# Shaping a nanobody against a CMP/dCMP-type deaminase domain

The target is a CMP/dCMP-type deaminase domain-containing protein, and the sequence used may represent just one of its domains.

Target sequence: MSNENLIEKAKVIVKPKKMRHGFTTADCGCALITDKGNIYLGVSIDTSSSIGFDAEQSAIAAMVTAGEYKIKKIVAVLEDGTVLPPCGRCREFMYQIDKDNIDTDVIVEKDKIVKLKDLLPFPWDEYL

The binder is a 120-residue nanobody, numbered sequentially along its chain rather than by an antibody scheme.

Starting nanobody: QVQLVESGGGLVQPGGSLRLSCAASGFNFDDYFMSWVRQAPGEGFEWVSSIFRDIPLGDGDSAKGRFTTSRDDAKNTLYLQMSNLQPEDTGVYYCATEELLGARVYMTSWGQGTQVTVSS

Predicted starting complex, target first:
Amino acid sequence: MSNENLIEKAKVIVKPKKMRHGFTTADCGCALITDKGNIYLGVSIDTSSSIGFDAEQSAIAAMVTAGEYKIKKIVAVLEDGTVLPPCGRCREFMYQIDKDNIDTDVIVEKDKIVKLKDLLPFPWDEYL
Amino acid sequence: QVQLVESGGGLVQPGGSLRLSCAASGFNFDDYFMSWVRQAPGEGFEWVSSIFRDIPLGDGDSAKGRFTTSRDDAKNTLYLQMSNLQPEDTGVYYCATEELLGARVYMTSWGQGTQVTVSS
């Protein structure tokens, strides 16, 4: 699966919708491919009260619902296709789902992939 | 009903070129991710390339810049231009569609395939 293919799948599901009080859903999209080759998608849910979900969290929830836990490659994009690296919460989330995700390929720019280990060099839960 | 018919395969010498076609019907061509996939004798399926609308979505490792995927919307036809073919490129080449069902992606329809044989 090429980076461009995964990016385009993430992009096609970006469909921003304004909600009450200026909350926005689906202004960021995520696509991930598992070690088994299955692809899961998710959109951002931007609300207040510390409830909101990043697009990566939505895609991972779909993956876990299907009984899969190991991510081979993941990307998140804005409506215009701009690639965004995962936030700190999403980096922790991927690792805490399965420790082998430290080797996940994370697309951080259109032409740049890094391993999760390079984005999470000191995982919090290994210091408990 | 989605129908995909591949053509343009054949016997070619190493270093040669072929252009595969995939005639599509029964769906809106613009709404689907389209892929070329191949199967060498005795092996599994290998992704070759994909396209969405007029945007090429890259090549698999085997292509290494030798294959170009394109489409003609007026003819509802997907093309794979193959150049500098080698014996390792021998196999059956399939055109396939991908569909998004909820939060998951599936490869849902396949053509019958067209044989490409690279041999001296």
């Amino acid at each position: 699966m090429s980076n461009e293919n995964l990016i385009e799948k993430a992009k096609v599901i970006v469909k921003p919708k304004k909600m009450r009080h200026g909350f926005t859903t689906a202004d960021c999209g995520c696509a991930l491919i598992t070690d088994k080759g299955n692809i899961y998608l998710g959109v951002s849910i931007d609300t207040s009260s510390s409830i909101g979900f990043d697009a990566e969290q939505s895609a991972i929830a779909a993956m876990v619902t299907a009984g899969e836990y190991k991510i081979k490659k993941i990307v998140a994009v804005l409506e215009d296709g701009t690639v965004l690296p995962p936030c700190g919460r999403c980096r922790e989330f991927m690792y805490q789902i399965d420790k082998d995700n430290i080797d996940t390929d994370v697309i951080v720019e259109k032409d740049k992939i890094v391993k999760l280990k390079d984005l999470l060099p000191f995982p919090w839960d290994e210091y408990l | 009903q989605v129908q995909l018919v591949e053509s343009g395969g054949g016997l070619v010498q190493p270093g040669g070129s072929l252009r595969l076609s995939c005639a599509a019907s029964g769906f809106n061509f613009d709404d689907y991710f389209m892929s070329w996939v191949r199967q060498a004798p005795g092996e599994g399926f290998e992704w070759v390339s994909s396209i969405f609308r007029d945007i090429p979505l890259g090549d698999g490792d085997s292509a290494k810049g030798r294959f170009t995927t394109s489409r003609d919307d007026a003819k509802n036809t997907l093309y794979l231009q193959m150049s500098n073919l080698q014996p390792e490129d021998t196999g059956v080449y399939y055109c396939a569609t991908e569909e998004l069902l909820g939060a998951r992606v599936y490869m849902t329809s396949w053509g019958q395939g067209t044989q490409v044989t690279v041999s001296s």

The site combines a helical face of the target, bearing Glu4, Asn5, Glu8, Lys9 and Val12, with a strand running from Asn38 to Leu41 and nearby loops. Every structure and binding change here comes from a computer model's assessment of predicted interfaces, not from measurement.

Each round mutates the parent, the best design so far, and is compared with it. Mutated residues always belong to the nanobody.

## Round 1

What does Leu57→Pro do in CDR2? The leucine rests against target Glu4, Asn5 and Glu8, and its backbone hydrogen-bonds to Ser2.

Result: The mutant is predicted to bind more tightly and becomes the parent. Proline only grazes Glu8, but the nanobody shifts: its Phe33 leaves Glu8, while framework Trp47 settles against Glu4, Asn5 and Glu8. This new seating probably outweighs the lost contacts.

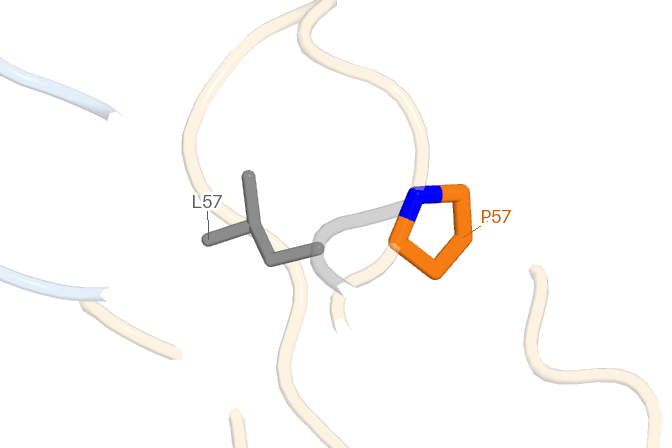
Leu57→Pro with the old binder laid onto the new pose, the old side chain gray and the new orange; target residues, blue in close-ups, are too distant to appear. These views use one predicted model apiece and draw its polar contacts as dashes; the text goes by what most predictions agree on, which may be fewer bonds.

## Round 2

How do the charges of Gly58→Lys/Val105→Asp fare? Gly58 brushes target Glu8. Val105, in CDR3, nestles against Lys9, Ile39 and Leu41 and shares a backbone hydrogen bond with Ile39.

Result: The pair is predicted to weaken binding greatly, and the model finds no reliable pose. Burying aspartate beside hydrophobic side chains is probably costly, though the lysine may contribute too.

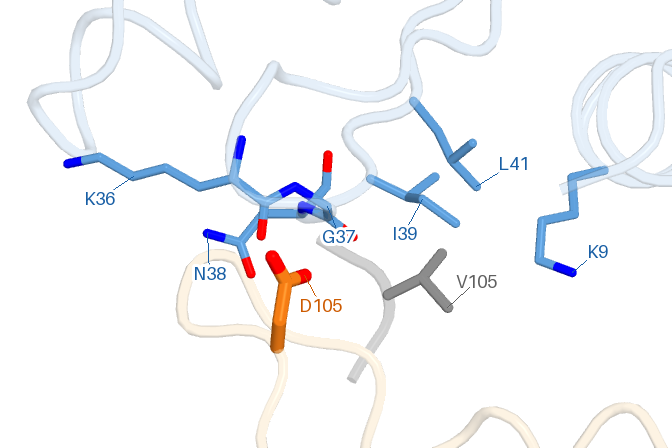
Val105→Asp laid onto the earlier pose, with target Lys9, Ile39, Leu41 and neighbors.

## Round 3

What follows from Gly58→Val/Glu98→Asp? Gly58 lies at the edge of target Glu8, and Glu98 in CDR3 forms a salt bridge with Lys9.

Result: This variant comes out far behind in the prediction, without a dependable placement. The shorter aspartate may not reach Lys9, or valine may strain a backbone suited to glycine.

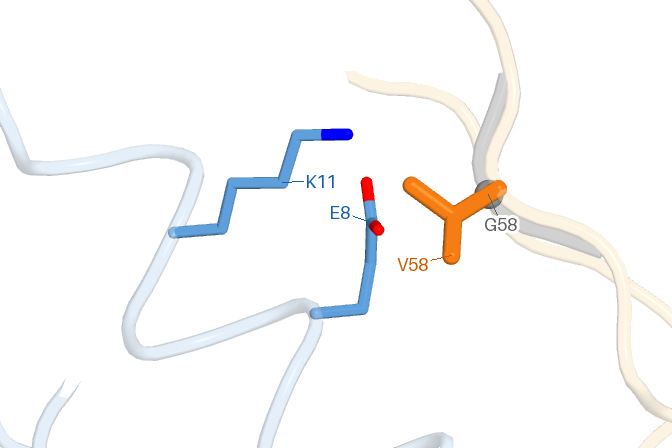
Gly58→Val laid onto the earlier pose, with target Glu8 and Lys11.

## Round 4

What is the effect of Phe33→Pro/Ser50→Met? Phe33, in CDR1, leans on target Lys9 and Val12, while Ser50 in CDR2 just reaches Glu8.

Result: The mutations are expected to reduce affinity sharply, and the docking becomes uncertain. Proline removes an aromatic surface and methionine adds bulk near the helix; either could be responsible.

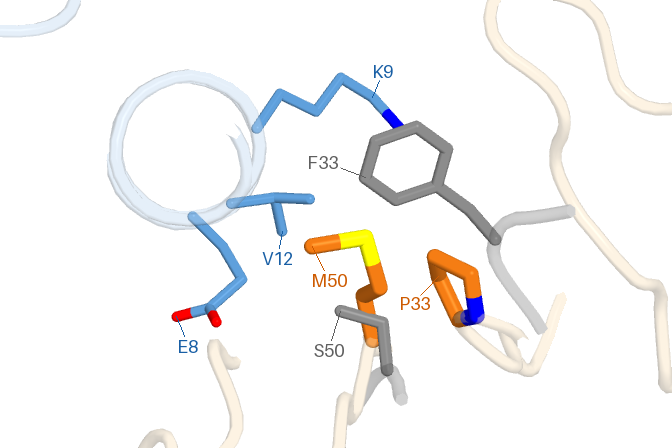
Ser50→Met and Phe33→Pro, with target Glu8, Lys9 and Val12.

## Round 5

How does Gly58→Tyr/Val105→Leu compare? Gly58 skims target Glu8, and Val105 sits against Lys9, Ile39 and Leu41.

Result: The design is predicted to bind much more weakly, with no trustworthy arrangement. Leucine preserves hydrophobicity but changes shape, which may matter here. However, all three Gly58 replacements have fared badly, each with a partner mutation, so losing glycine is also a plausible cause.

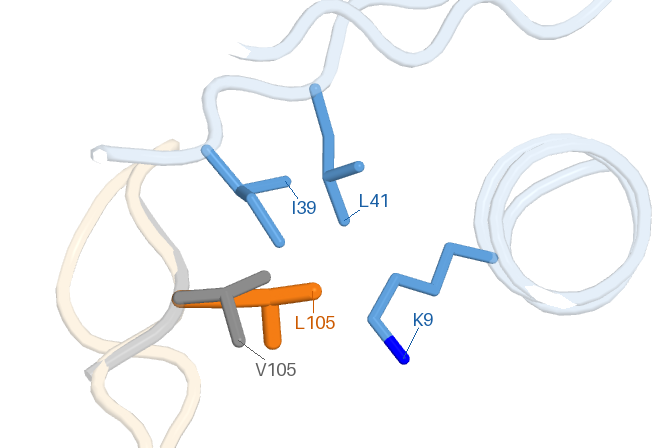
Val105→Leu, with target Lys9, Ile39 and Leu41.

## Round 6

What happens with Ile55→Val/Ala103→Trp? Ile55, in CDR2, contacts target Val12. Ala103, in CDR3, makes a backbone-to-backbone hydrogen bond with Leu41.

Result: The combination is predicted to be strongly deleterious, and the model cannot place it with confidence. Valine trims a hydrophobic contact and tryptophan may crowd the strand, but this round cannot separate the two.

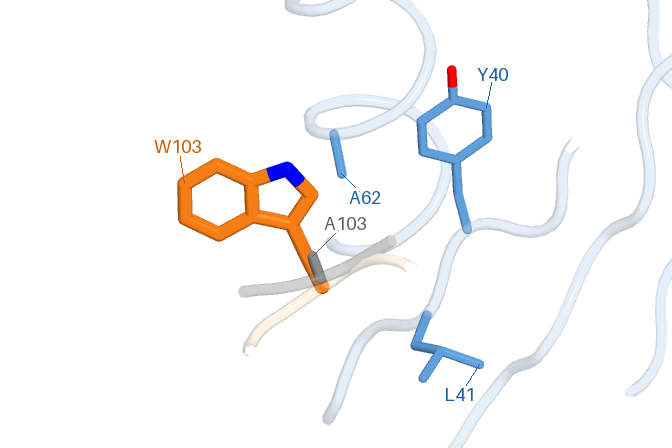
Ala103→Trp, with target Tyr40, Leu41 and Ala62.

## Round 7

Where does Leu100→Ala/Arg104→Tyr take CDR3? Leu100 presses on target Leu41, while Arg104 lies along Asn38 and Tyr40 and hydrogen-bonds to Asn38.

Result: It falls far behind the parent in the prediction. Ala100 hardly reaches Leu41. Tyr104 contacts Tyr40 and Ala62 and hydrogen-bonds to the Ala62 backbone, but leaves Asn38. The pose moves, pulling nanobody Phe33 off Val12 and Trp47 off Glu4 and Asn5. The new contacts apparently do not repay these losses.

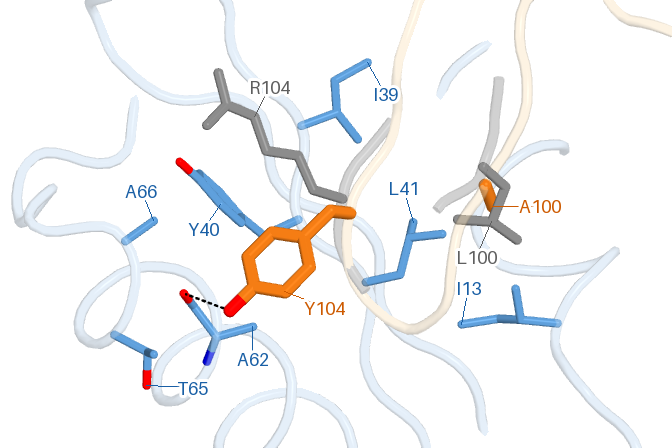
Arg104→Tyr and Leu100→Ala, with target residues including Tyr40, Leu41 and Ala62.

## Round 8

What does Ala103→Trp do alone? The alanine's contact is its backbone hydrogen bond to target Leu41.

Result: Affinity is expected to drop steeply, again without a credible pose. Tryptophan is thus sufficient to explain round 6, leaving Ile55→Val unresolved. Backbone pairing demands a close approach, which a large ring probably obstructs.

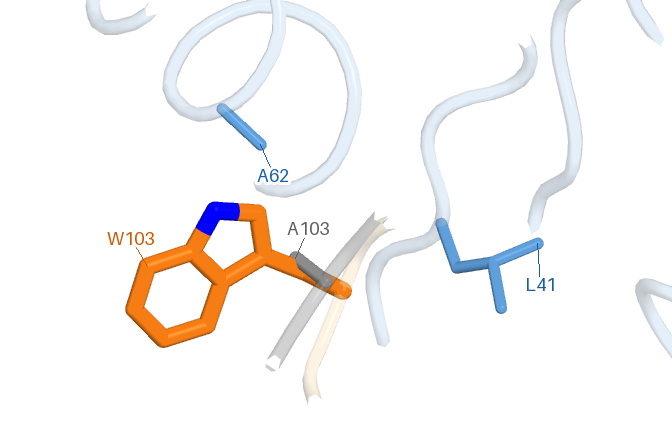
Ala103→Trp, with target Leu41 and Ala62.

## Round 9

What difference does the hydroxyl of Phe33→Tyr make? The phenylalanine ring lies against target Lys9 and Val12.

Result: The mutation is predicted to weaken binding severely, and no convincing complex emerges. The hydroxyl may lack room or a hydrogen-bond partner. Together with the proline variant, this suggests a close fit to phenylalanine.

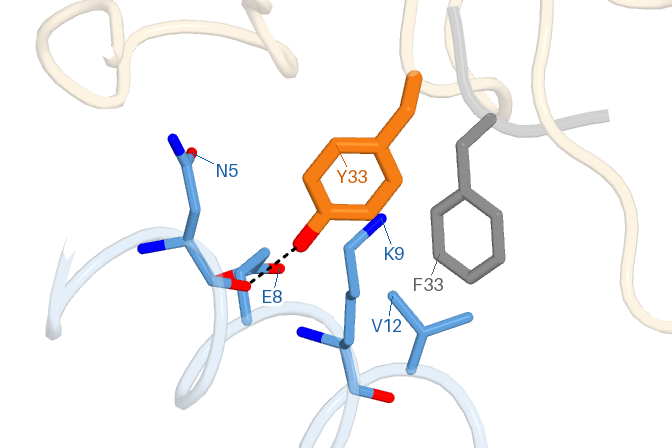
Phe33→Tyr, with target Asn5, Glu8, Lys9 and Val12.

## Round 10

How does Pro57→Leu/Leu101→Arg play out? Pro57 lightly touches target Glu8, and Leu101 in CDR3 has no lasting target contact.

Result: The variant is predicted to bind more weakly. Leu57 regains its hydrogen bond to Ser2 and its contacts with Glu4 and Asn5, but the pose shifts and nanobody Trp47 loses Glu4, Asn5 and Glu8. Arg101 finds no steady partner. This largely reverses round 1, making position 57 the likelier cause.

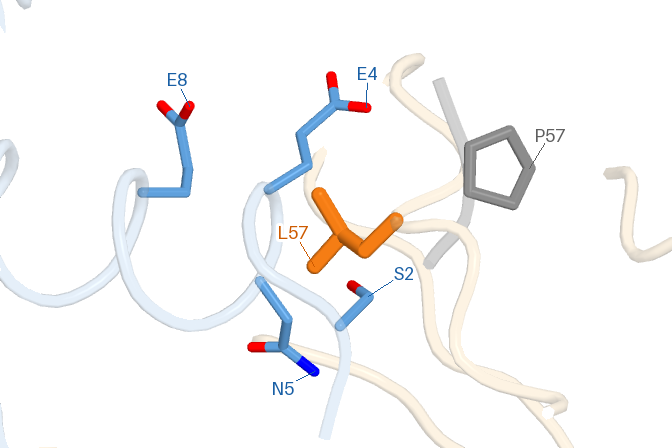
Pro57→Leu with the old binder laid onto the new pose, beside target Ser2, Glu4, Asn5 and Glu8.

## Round 11

What comes of Asn28→Thr/Ile55→Arg/Glu99→Arg? Ile55 touches target Val12, whereas Asn28 in CDR1 and Glu99 in CDR3 make no consistent contact.

Result: The trio is expected to enhance affinity and is carried into the new parent. Arg55 keeps the Val12 contact and adds a hydrogen bond to the Val14 backbone. Framework Asp61 also gains a salt bridge with target Lys110, while Thr28 and Arg99 remain unengaged. Arginine's long stem and polar tip seem to suit position 55, but no single mutation can be credited.

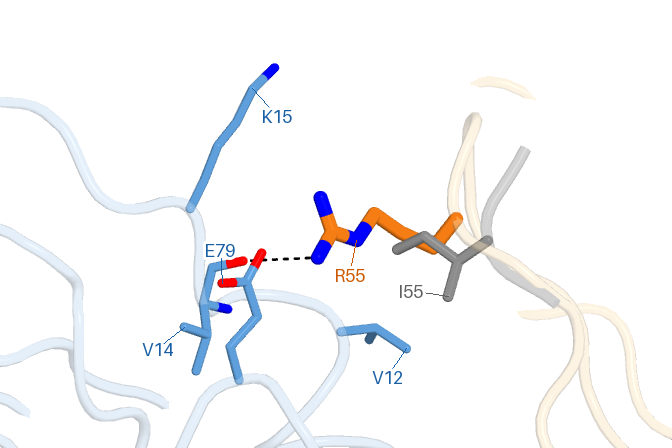
Ile55→Arg, with target Val12, Val14, Lys15 and Glu79.

## Round 12

What does removing a side chain through Ser50→Gly do? The serine makes only glancing contact with target Glu8.

Result: The change is predicted to be deleterious. Gly50 has no stable target contact, and nanobody Asp61 loses its bridge to Lys110. Serine may help hold the local structure, a role that neither flexible glycine nor bulky methionine would necessarily fill.

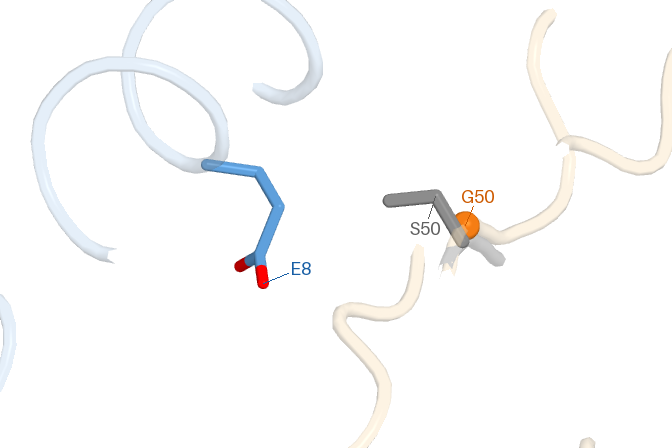
Ser50→Gly, with target Glu8.

## Round 13

How does the interface respond to Val105→Trp? In this parent, valine contacts target Ile39 and Leu41 and pairs its backbone with Ile39.

Result: The mutant is predicted to bind far more weakly. Trp105 keeps those interactions and also reaches Lys9 and Val12, yet nanobody Asp61 loses its hold on Glu4 and Lys110. The ring may wedge the partners apart. Considering the aspartate and leucine variants too, this position appears to need valine's compact hydrophobic shape.

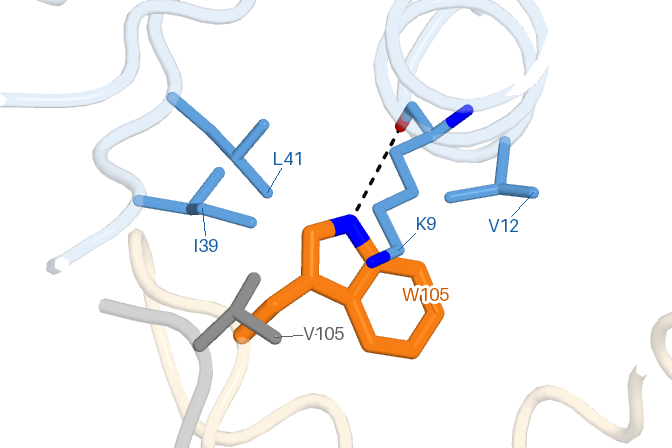
Val105→Trp, with target Lys9, Val12, Ile39 and Leu41.

## Round 14

What about Phe52→His/Arg55→Tyr in CDR2? Both original residues rest on target Val12, and Arg55 also hydrogen-bonds to the Val14 backbone.

Result: The prediction puts this pair far behind, with its position on the target unresolved. Histidine offers Val12 a more polar surface, and tyrosine may be unable to copy arginine's hydrogen bond. Their shares are unknown.

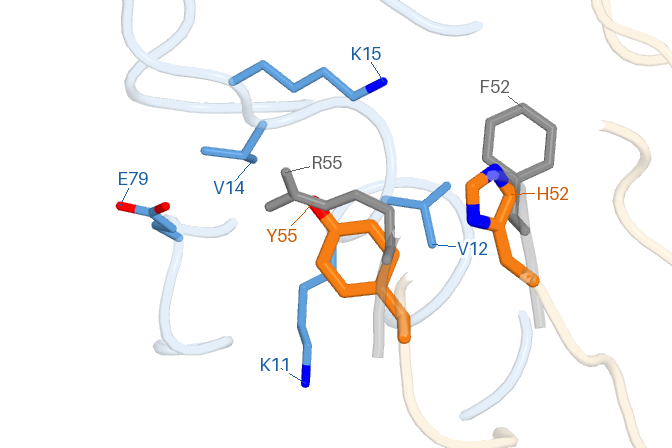
Arg55→Tyr and Phe52→His, with target Val12, Val14 and neighbors.

## Round 15

What does Asp59→Val/Met107→Ala change? Neither Asp59 in CDR2 nor Met107 in CDR3 touches the target persistently.

Result: The pair is predicted to strengthen binding and is kept. Neither new residue makes a steady contact, so the contacts do not explain the gain.

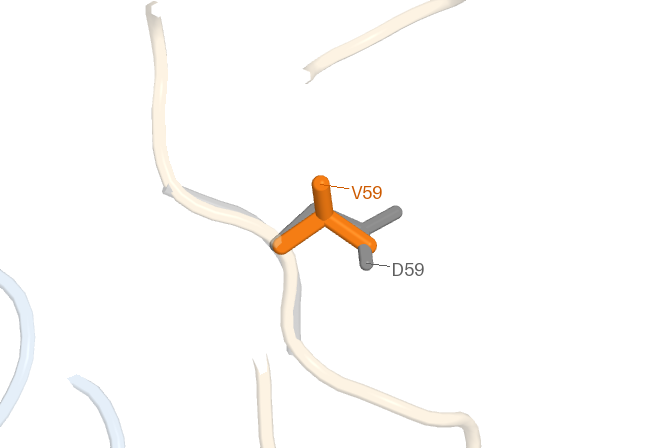
Asp59→Val, with no target residue near enough to be drawn.

## What this target wants

The best design carries Asn28→Thr/Ile55→Arg/Leu57→Pro/Asp59→Val/Glu99→Arg/Met107→Ala. It has a confidently modelled interface and is predicted to bind much more tightly than the starting nanobody.

Final nanobody: QVQLVESGGGLVQPGGSLRLSCAASGFTFDDYFMSWVRQAPGEGFEWVSSIFRDRPPGVGDSAKGRFTTSRDDAKNTLYLQMSNLQPEDTGVYYCATERLLGARVYATSWGQGTQVTVSS

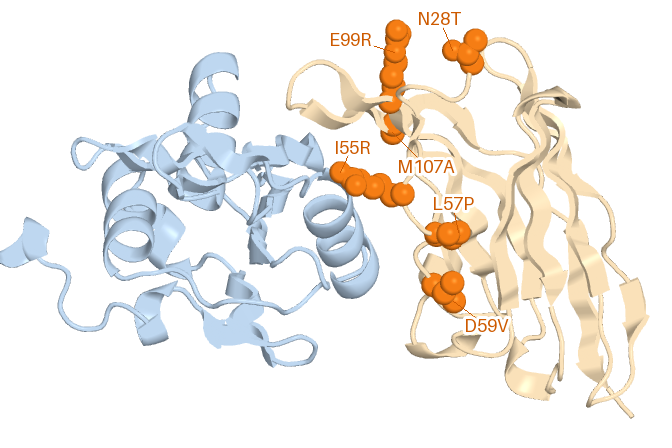
The final complex, with the target pale blue, the binder pale orange and side chains that differ from the start as orange spheres.

Along the target's helix, the predictions favor aromatic cover: Phe33 on Lys9 and Val12, Phe52 on Val12, and Trp47 on Glu4, Asn5 and Glu8, a seating that comes with Pro57. The favored design also keeps Ser50 small and polar, and Gly58 hydrogen-bonded through its backbone to Glu8. Long, charged side chains complete this face, with Glu98 bridging to Lys9 and Arg55 bonding to the Val12 and Val14 backbones. Framework Asp61 pairs with target Lys110, although it also lies near the like charges of Glu4 and Asp111.

Along the target's strand, the predictions favor close backbone pairing through small hydrophobic residues, Ala103 with Leu41 and Val105 with Ile39, supported by Leu100 on Leu41 and Arg104 on Asn38 and Tyr40.

The clearest changes to avoid, each disfavored on its own in the predictions, are tryptophan at 103 or 105, tyrosine at 33 and glycine at 50. Replacing Gly58 also looks risky, though it is never tested alone. On this surface, the model favors side chains that preserve the whole nanobody's fit over those that merely add local contacts.